# Mutating an antibody against a winged helix-turn-helix protein

The target is a winged helix-turn-helix domain-containing protein from Halobacteria.

Target sequence: MSSTKDSPNTEDSGAYAEDSALTQLLGNGPKVSIIAAFLADPDPEFDYNVTEIADLAGVSRNTVYRHLDDLVDIGVIQKTRESGGSPRYKLNEDNAAAKRMAQLEWDLIDVLYEEE

Starting antibody Fv, with each chain numbered sequentially: VH: QVQLQQSDAELVKPGASVKISCKASGYTFKNLYIHWVKQKPEQGLEWIGYIRVYDGGSKYNEKFKGKATLTADKSSSTAYMQLNSLTSEDSAVYFCKMHNSKYWGQGTTLTVSS VL: DIVMTQSQKFMSTSLGNRVSVTCKASQNVYFGLAWFQQKPGQSPKTLIYSTDFRASGVPDRFTGSGSGTDFTLTINNVQSEDLAEYFCQQYNKFPQTFGGGTKLEIK

Predicted complex (target, then binder):
């Protein structure tokens, strides 16, 4: 089994989530990286399949599968539809925790970049 | 330190095309999204669309499909908006704006005149 | 498209007063509502996002409220530097749309 499925791609490419304000504060744990990928999207109705989530979060597809159910159970992420037999997911903008994480991302961008 | 620097004002003739740039500095997020907004003095603000700088993923207001084309260069953290087949209705100030933040570009004034 | 209506195009007030700028959406936009301030010759400045969250550096005298279709920007203790035009924007559904603006004058 290739080790690239269990880790971010390359060191120099930096996983997308690694560069987010949220991951700069909380580290690059899989759940944080998945959440950060969703928070960055301006389209609240845009949904992703597991491959897209993995690419944006910089984690393997298996890692997404392992953690996605928890995020759905908490209600921060919601399953929207099947597309081509694959489930799709979006940020649940009506969820209070999701709203507060979006606010945190907003505030972190200000804090991390305003002072320099 | 975060700055969105837009290209200089343009004076162009009807029928021409123009490409306006928006360079983000002091910001290195891979998921950098840039919105574009049109402002005419008597018509207010209109959202044109957004682009994800890293891979060019974009979404457009239907009103601007065919008029505007959004592109990006991730190596320079620069978003571009090309406006085609210009008419006097395209004369406006165009702003770029960073998503999920307070940062706006300074605006680029486009004047379409014979 | 969701039409954002700011019925008050102009407002005039005195220093220290409280003013309310209203914004009505033609459809439910939930909490996806922002307020911007724009002074002549300048870029818009973000004041409020997500209905009632102040952007950093925005004075406490600016507050946002509402939900669904009816939204209000309240400016308490109006200061001379609040002379500006104020716009609402919904970003809950595409295309994102703006209100027509409300110009605040200070006597």

All structures and effects described here come from computer prediction rather than measurement, and real binding may differ.

## Mutant 1

Should we expect light p.Asn92Ser to boost binding?

Result: No, expect little change. The mutation trades an amide in CDR-L3 for a smaller hydroxyl. Neither version is placed reliably on the target, and the starting antibody remains the best design so far.

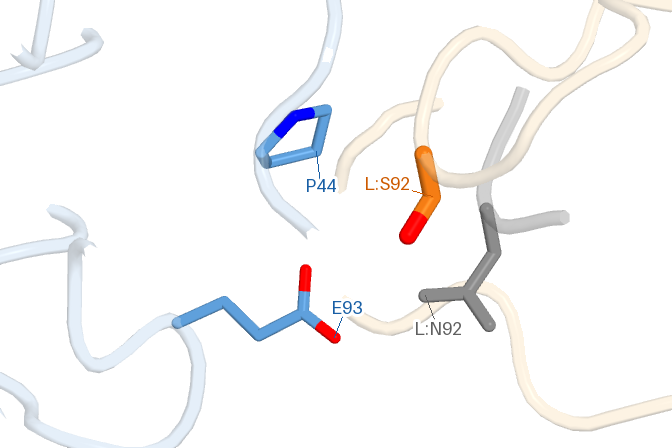
Light p.Asn92Ser, with the old side chain in gray, the new one in orange, and target Pro44 and Glu93 in blue. In every panel, a dashed line is a polar contact in that particular model; the text follows the consensus of the predictions, so the two can differ.

## Mutant 2

Which word fits predicted binding after heavy p.Tyr27Gln: stronger or weaker?

Result: Weaker. A CDR-H1 aromatic ring gives way to a flexible, polar side chain. The ring may help with packing, but there is no dependable model of the complex to confirm that.

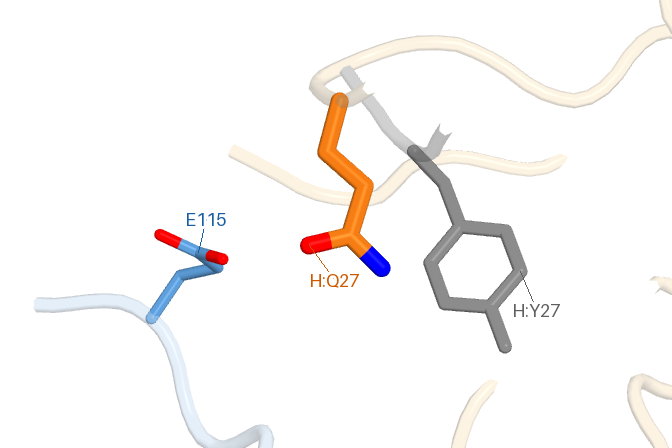
Heavy p.Tyr27Gln with target Glu115, the old binder overlaid on the new pose.

## Mutant 3

True or false: heavy p.Asn31Ser / heavy p.Asp55Glu / light p.Ser56Gln changes predicted binding very little.

Result: False; modelled binding deteriorates. A side chain shrinks in CDR-H1, while those in CDR-H2 and CDR-L2 lengthen. The docking is uncertain, and no single mutation can be blamed.

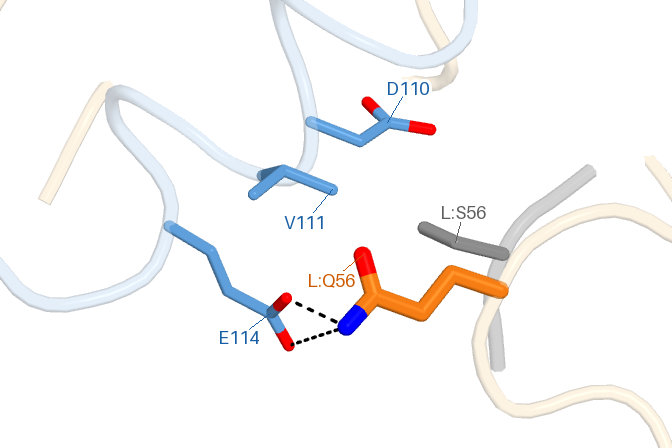
Light p.Ser56Gln with target Asp110, Val111 and Glu114.

## Mutant 4

Is computed affinity lower or higher after heavy p.His99Trp?

Result: Lower. Tryptophan's double ring may be too bulky for this CDR-H3 position, though that is a guess from chemistry alone.

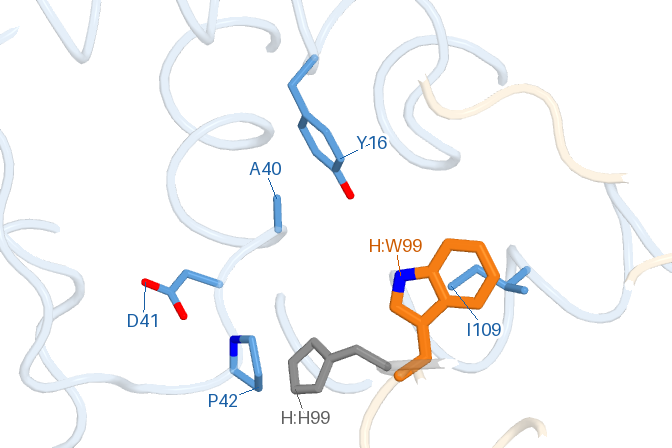
Heavy p.His99Trp with target Tyr16, Ala40, Pro42 and Ile109.

## Mutant 5

Is heavy p.Tyr50Arg / heavy p.Arg52His / light p.Tyr49Gly predicted to be neutral for binding?

Result: No, it is predicted to be detrimental. CDR-H2 loses a tyrosine and has its positive charge moved, while the light framework loses a whole side chain. No trustworthy contacts show which matters.

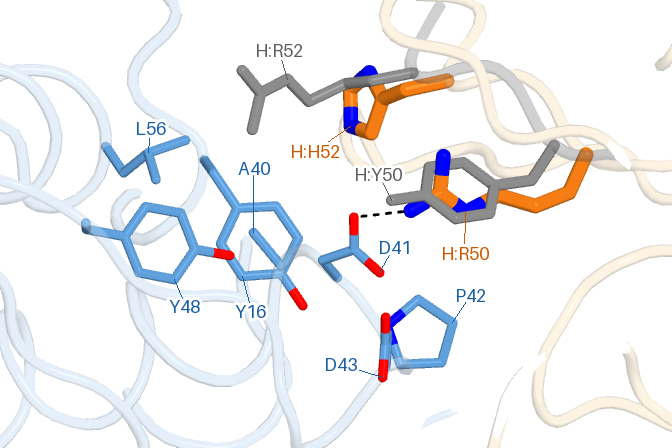
Heavy p.Tyr50Arg / heavy p.Arg52His with target Tyr16, Asp41, Pro42 and Asp43.

## Mutant 6

Is the light p.Lys93Arg mutant likely to gain or lose affinity?

Result: Neither; predicted affinity holds. Both side chains give CDR-L3 a long, positive arm, which may explain the tie. The binding geometry stays unresolved, and the mutation is not kept.

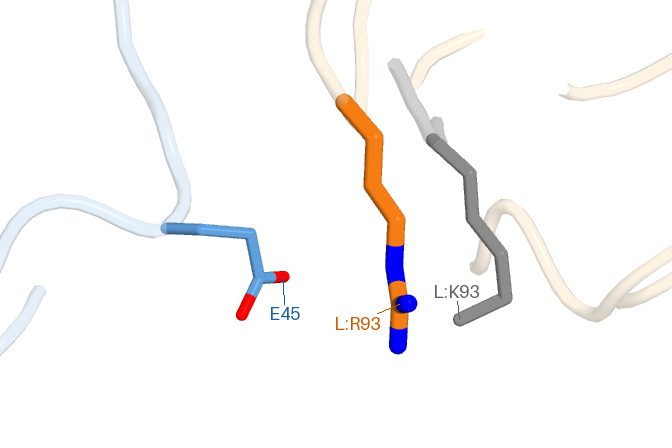
Light p.Lys93Arg with target Glu45.

## Mutant 7

Should we expect heavy p.Lys30Thr to improve binding?

Result: No, expect about the same. A short, neutral hydroxyl side chain substitutes for lysine in CDR-H1, suggesting that the charge is dispensable while the antibody has no settled position. Lysine stays.

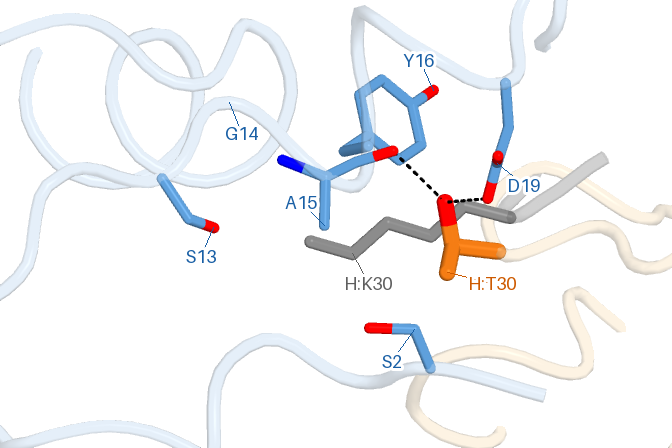
Heavy p.Lys30Thr with target Gly14, Tyr16 and Asp19.

## Mutant 8

Stronger or weaker: which describes modelled binding for heavy p.Tyr27Val / heavy p.Lys30His / heavy p.Tyr103Glu?

Result: Weaker. CDR-H1 and CDR-H3 each lose a tyrosine, and the net charge shifts negative. This echoes the loss of heavy Tyr27 in mutant 2, but the effects cannot be separated or traced to contacts.

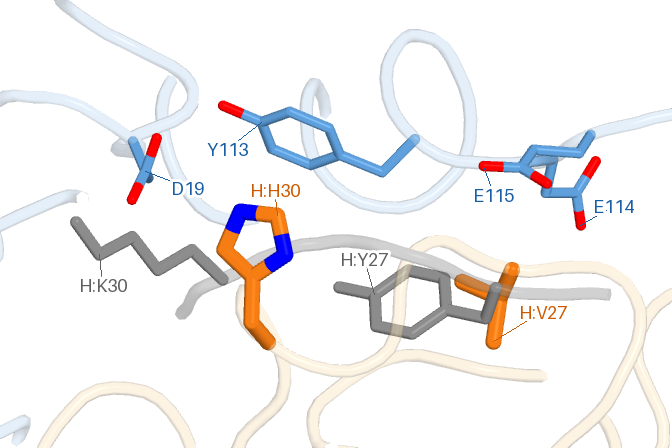
Heavy p.Tyr27Val / heavy p.Lys30His with target Asp19, Tyr113 and Glu114, the old binder overlaid on the new pose.

## Mutant 9

True or false: compared with the best design so far, heavy p.Tyr33Leu / heavy p.Tyr103Gly / light p.Tyr30Phe hardly alters predicted binding.

Result: False; predicted binding declines. Rings vanish from CDR-H1 and CDR-H3, and a hydroxyl from CDR-L1. Lost aromatic surface or a looser CDR-H3 could be responsible, but the complex is too uncertain to tell.

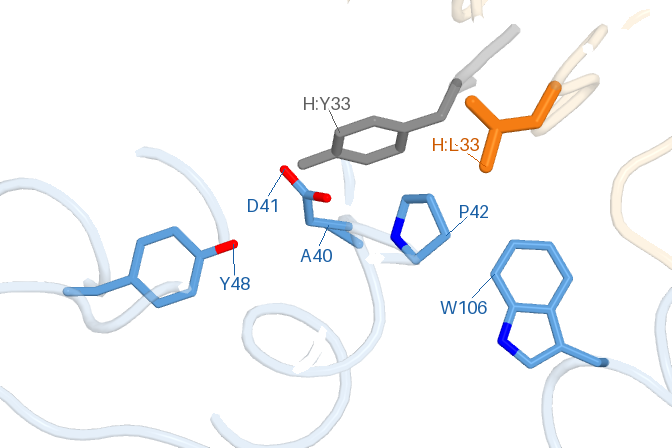
Heavy p.Tyr33Leu with target Ala40, Pro42 and Trp106.

## Mutant 10

Does heavy p.Lys30Leu leave computed affinity lower or higher?

Result: Lower. Since threonine is tolerated here, this CDR-H1 position may prefer a polar side chain to a greasy one, though reliable contacts are lacking. The starting antibody is still the best design so far.

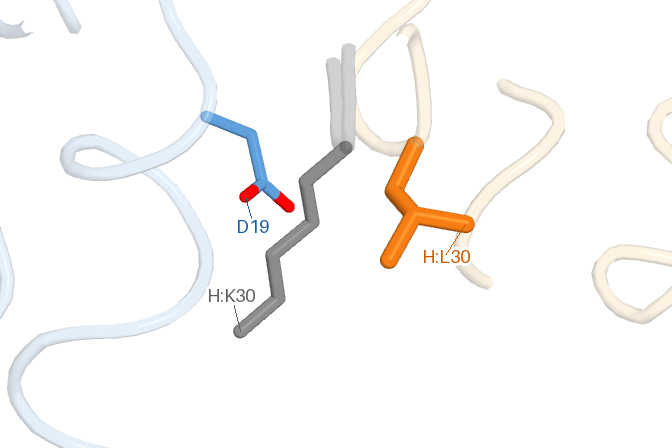
Heavy p.Lys30Leu with target Asp19, the old binder overlaid on the new pose.

## Mutant 11

Is heavy p.Phe29Ser / heavy p.Gly57Asp / light p.Asn92Ser a neutral change for predicted binding?

Result: No, the predicted benefit is large. The previously uncertain complex now takes a well-defined shape. Heavy Ser29 in CDR-H1 hydrogen-bonds to the backbone of target Asp19, heavy Asp57 in CDR-H2 to target Tyr16, and light Ser92 to target Glu93.

Small polar side chains seem to suit these target loops, which offer both backbone and side-chain partners. Light p.Asn92Ser does little alone in mutant 1, so the gain probably needs at least one heavy mutation. All three are carried forward.

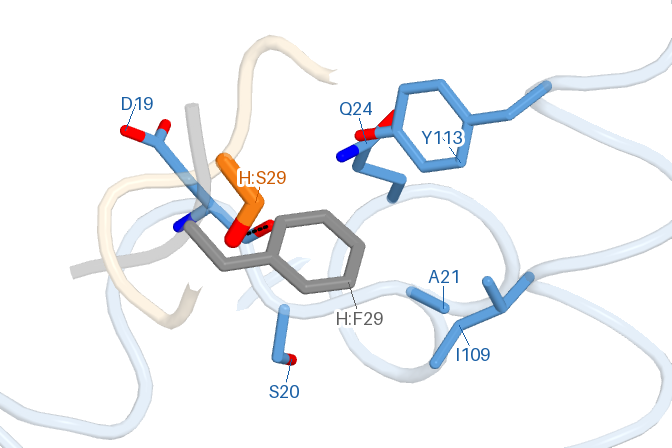
Heavy p.Phe29Ser with target Asp19, Ser20 and Tyr113.

## Mutant 12

Is heavy p.Asn100Met likely to bring a gain or a loss of affinity?

Result: Neither; affinity is expected to hold. In CDR-H3, asparagine hydrogen-bonds to the backbone of target Leu39 and rests against Trp106. Methionine instead lies against target Leu39, Glu105 and Trp106, while heavy Asn31 gains contact with target Ala40. Added packing may offset the lost bond. Asparagine stays.

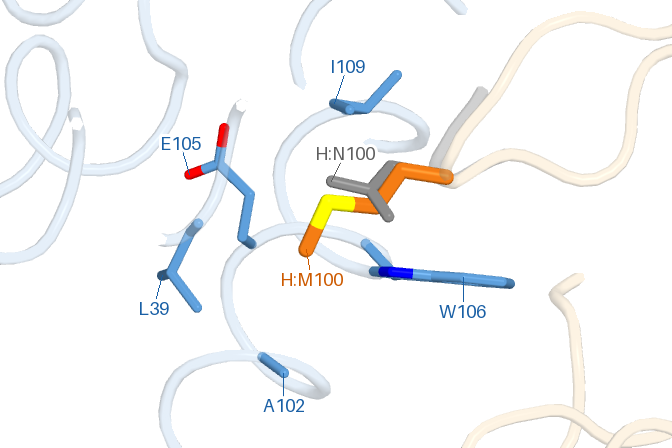
Heavy p.Asn100Met with target Leu39, Glu105 and Trp106.

## Mutant 13

Should we expect a boost from light p.Phe31Leu / light p.Ser92Met / light p.Phe94Tyr?

Result: No, expect a steep decline. Light Phe31 in CDR-L1 spans target Glu93, Ala98, Lys99 and Ala102, whereas leucine reaches only Lys99. Light Met92 touches target Pro44 and Glu93 but lacks serine's hydrogen bond. Light Tyr30 also loses its contact with target Glu93, and light Asp52 its salt bridge to target Lys99.

Light Tyr94 adds a hydrogen bond to the backbone of target Pro42, and CDR-H2 makes new bonds to target Lys5 and Asp6, but these do not compensate. The loosened grip around target Glu93 and Lys99 is a plausible cause, though no mutation is isolated. The set is dropped.

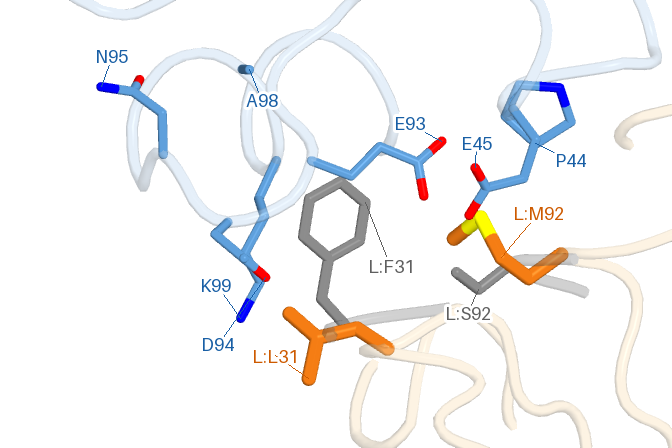
Light p.Phe31Leu / light p.Ser92Met with target Pro44, Glu93, Ala98 and Lys99.

## Mutant 14

Pick the word for predicted binding with light p.Phe53Leu: stronger or weaker?

Result: Weaker, by a wide margin. Both CDR-L2 side chains lean on target Gln103, but nearby light Phe31 loses touch with target Ala98. The flat ring may help seat the light chain on this helix, although so small a contact change does not fully explain the drop. Phenylalanine stays.

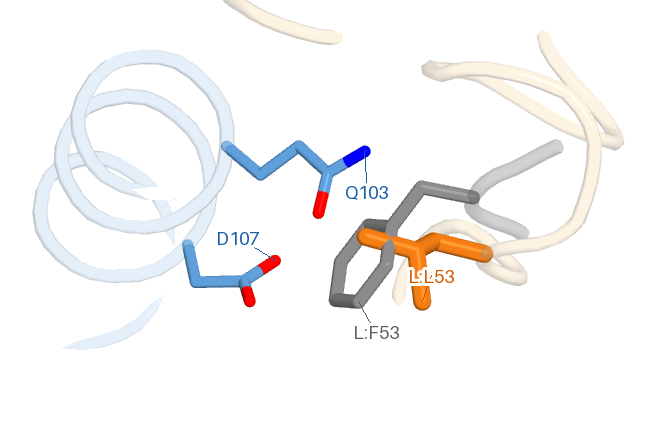
Light p.Phe53Leu with target Gln103 and Asp107.

## Mutant 15

True or false: light p.Phe94Leu makes very little difference to modelled binding.

Result: False; modelled binding improves. In CDR-L3, phenylalanine touches target Pro42 and Asp43, and leucine only Asp43. Heavy Lys30 also loses its salt bridge to target Glu18, and heavy Asp57 its hydrogen bond to target Tyr16.

These losses do not explain a gain; perhaps a smaller side chain fits more easily beside this target loop. The mutant becomes the best design so far.

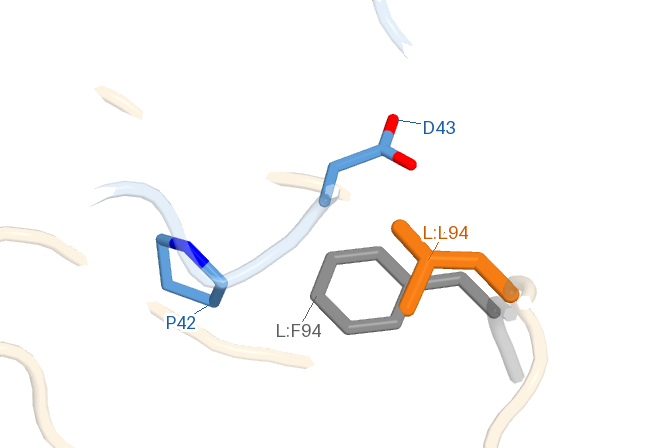
Light p.Phe94Leu with target Pro42 and Asp43.

## Mutant 16

With light Leu94 in place, is computed affinity lower or higher after heavy p.Asn100Met?

Result: Neither; the prediction is essentially the same. Methionine again gives up the bond to the target Leu39 backbone, this time nestling against Leu39, Ala102, Glu105 and Trp106. Light Tyr49 and Ser50 gain hydrogen bonds to target Asp107 and Gln103, respectively, and light Tyr91 replaces light Thr46 against target Trp106. It looks like another even trade, and asparagine stays.

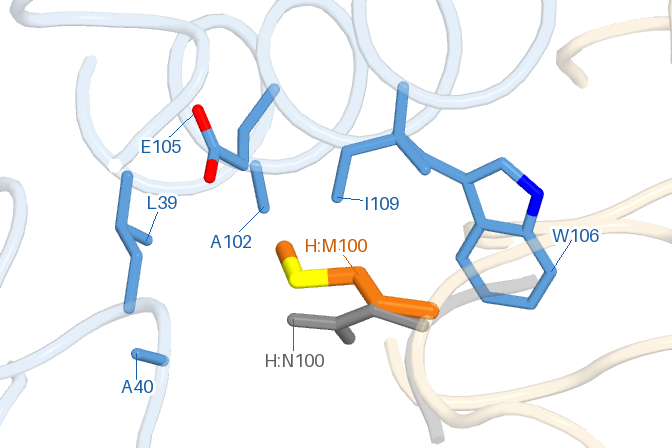
Heavy p.Asn100Met with target Leu39, Ala102, Glu105 and Trp106.

## Mutant 17

Is heavy p.Tyr50Phe / light p.Tyr49Phe / light p.Asp52Thr expected to be neutral for binding?

Result: Yes, it is predicted to be neutral. Heavy Phe50 still meets target Pro42. Light Phe49 still covers target Gln103 and Trp106, but loses the hydrogen bond to Asp107. In CDR-L2, light Thr52 only grazes target Lys99, where aspartate forms a salt bridge.

New contacts may compensate: light Thr51 hydrogen-bonds to target Lys99, and heavy Lys59 settles against target Asp43. The tyrosine rings seem to matter more than their hydroxyls. The set is not kept.

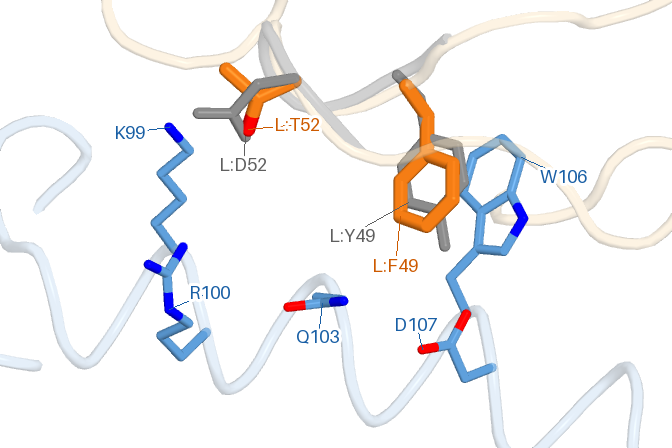
Light p.Tyr49Phe / light p.Asp52Thr with target Lys99, Gln103, Trp106 and Asp107.

## Mutant 18

Would you expect the heavy p.Tyr33Phe mutant to gain or lose affinity?

Result: It is predicted to gain. The CDR-H1 ring stays against target Tyr16, Ala40 and Pro42, but its hydrogen bond to Tyr16 goes. Heavy Lys30 leaves target Asp19 and regains its salt bridge with Glu18, while heavy Arg52 hydrogen-bonds to the backbone of target Gly14.

Burying a hydroxyl means stripping away its water, and this one's bond may not repay that cost. Its removal may also let nearby residues settle better. The mutation is kept.

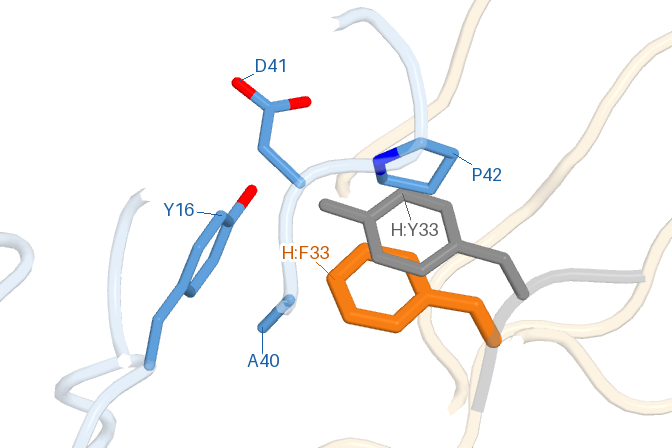
Heavy p.Tyr33Phe with target Tyr16, Ala40, Asp41 and Pro42.

## What this target wants from a binder

Mutant 18 is the best design overall, with far better predicted binding than the start. It carries heavy p.Phe29Ser / heavy p.Tyr33Phe / heavy p.Gly57Asp / light p.Asn92Ser / light p.Phe94Leu.

Final sequence: VH: QVQLQQSDAELVKPGASVKISCKASGYTSKNLFIHWVKQKPEQGLEWIGYIRVYDGDSKYNEKFKGKATLTADKSSSTAYMQLNSLTSEDSAVYFCKMHNSKYWGQGTTLTVSS VL: DIVMTQSQKFMSTSLGNRVSVTCKASQNVYFGLAWFQQKPGQSPKTLIYSTDFRASGVPDRFTGSGSGTDFTLTINNVQSEDLAEYFCQQYSKLPQTFGGGTKLEIK

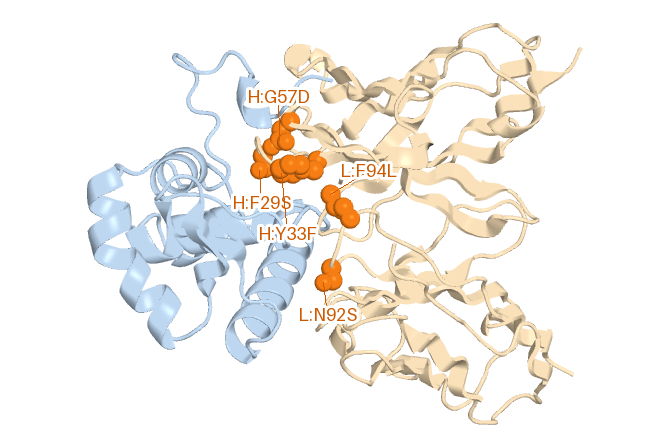
The final complex, with the target in pale blue, the binder in pale orange and the side chains that differ from the start as orange spheres.

The predictions favor aromatic rings on two surfaces. Light Phe31, Tyr49 and Phe53 line the target helix from Ala98 to Asp107. Heavy Phe33, Tyr50 and His99 gather around target Pro42, with phenylalanine preferred to tyrosine at heavy position 33. Elsewhere, heavy Tyr27 rests on target Tyr113.

Around the rings, they favor polar partners. Heavy Ser29, heavy Asp57 and light Ser92, introduced together, hydrogen-bond to target Asp19, Tyr16 and Glu93 in the final model. Heavy Lys30, Lys59 and Lys102 pair with the target's acidic Glu18, Asp43 and Glu114. Light position 94 does better with leucine than phenylalanine, while heavy position 100 accepts asparagine or methionine.

The predictions argue most strongly against leucine at light position 53 and against mutant 13's combined changes to CDR-L1 and CDR-L3. On less certain structural grounds, they also disfavor heavy Gln27, Leu30 and Trp99. Extra contacts alone are a poor guide here: predicted binding can improve even as a hydrogen bond disappears.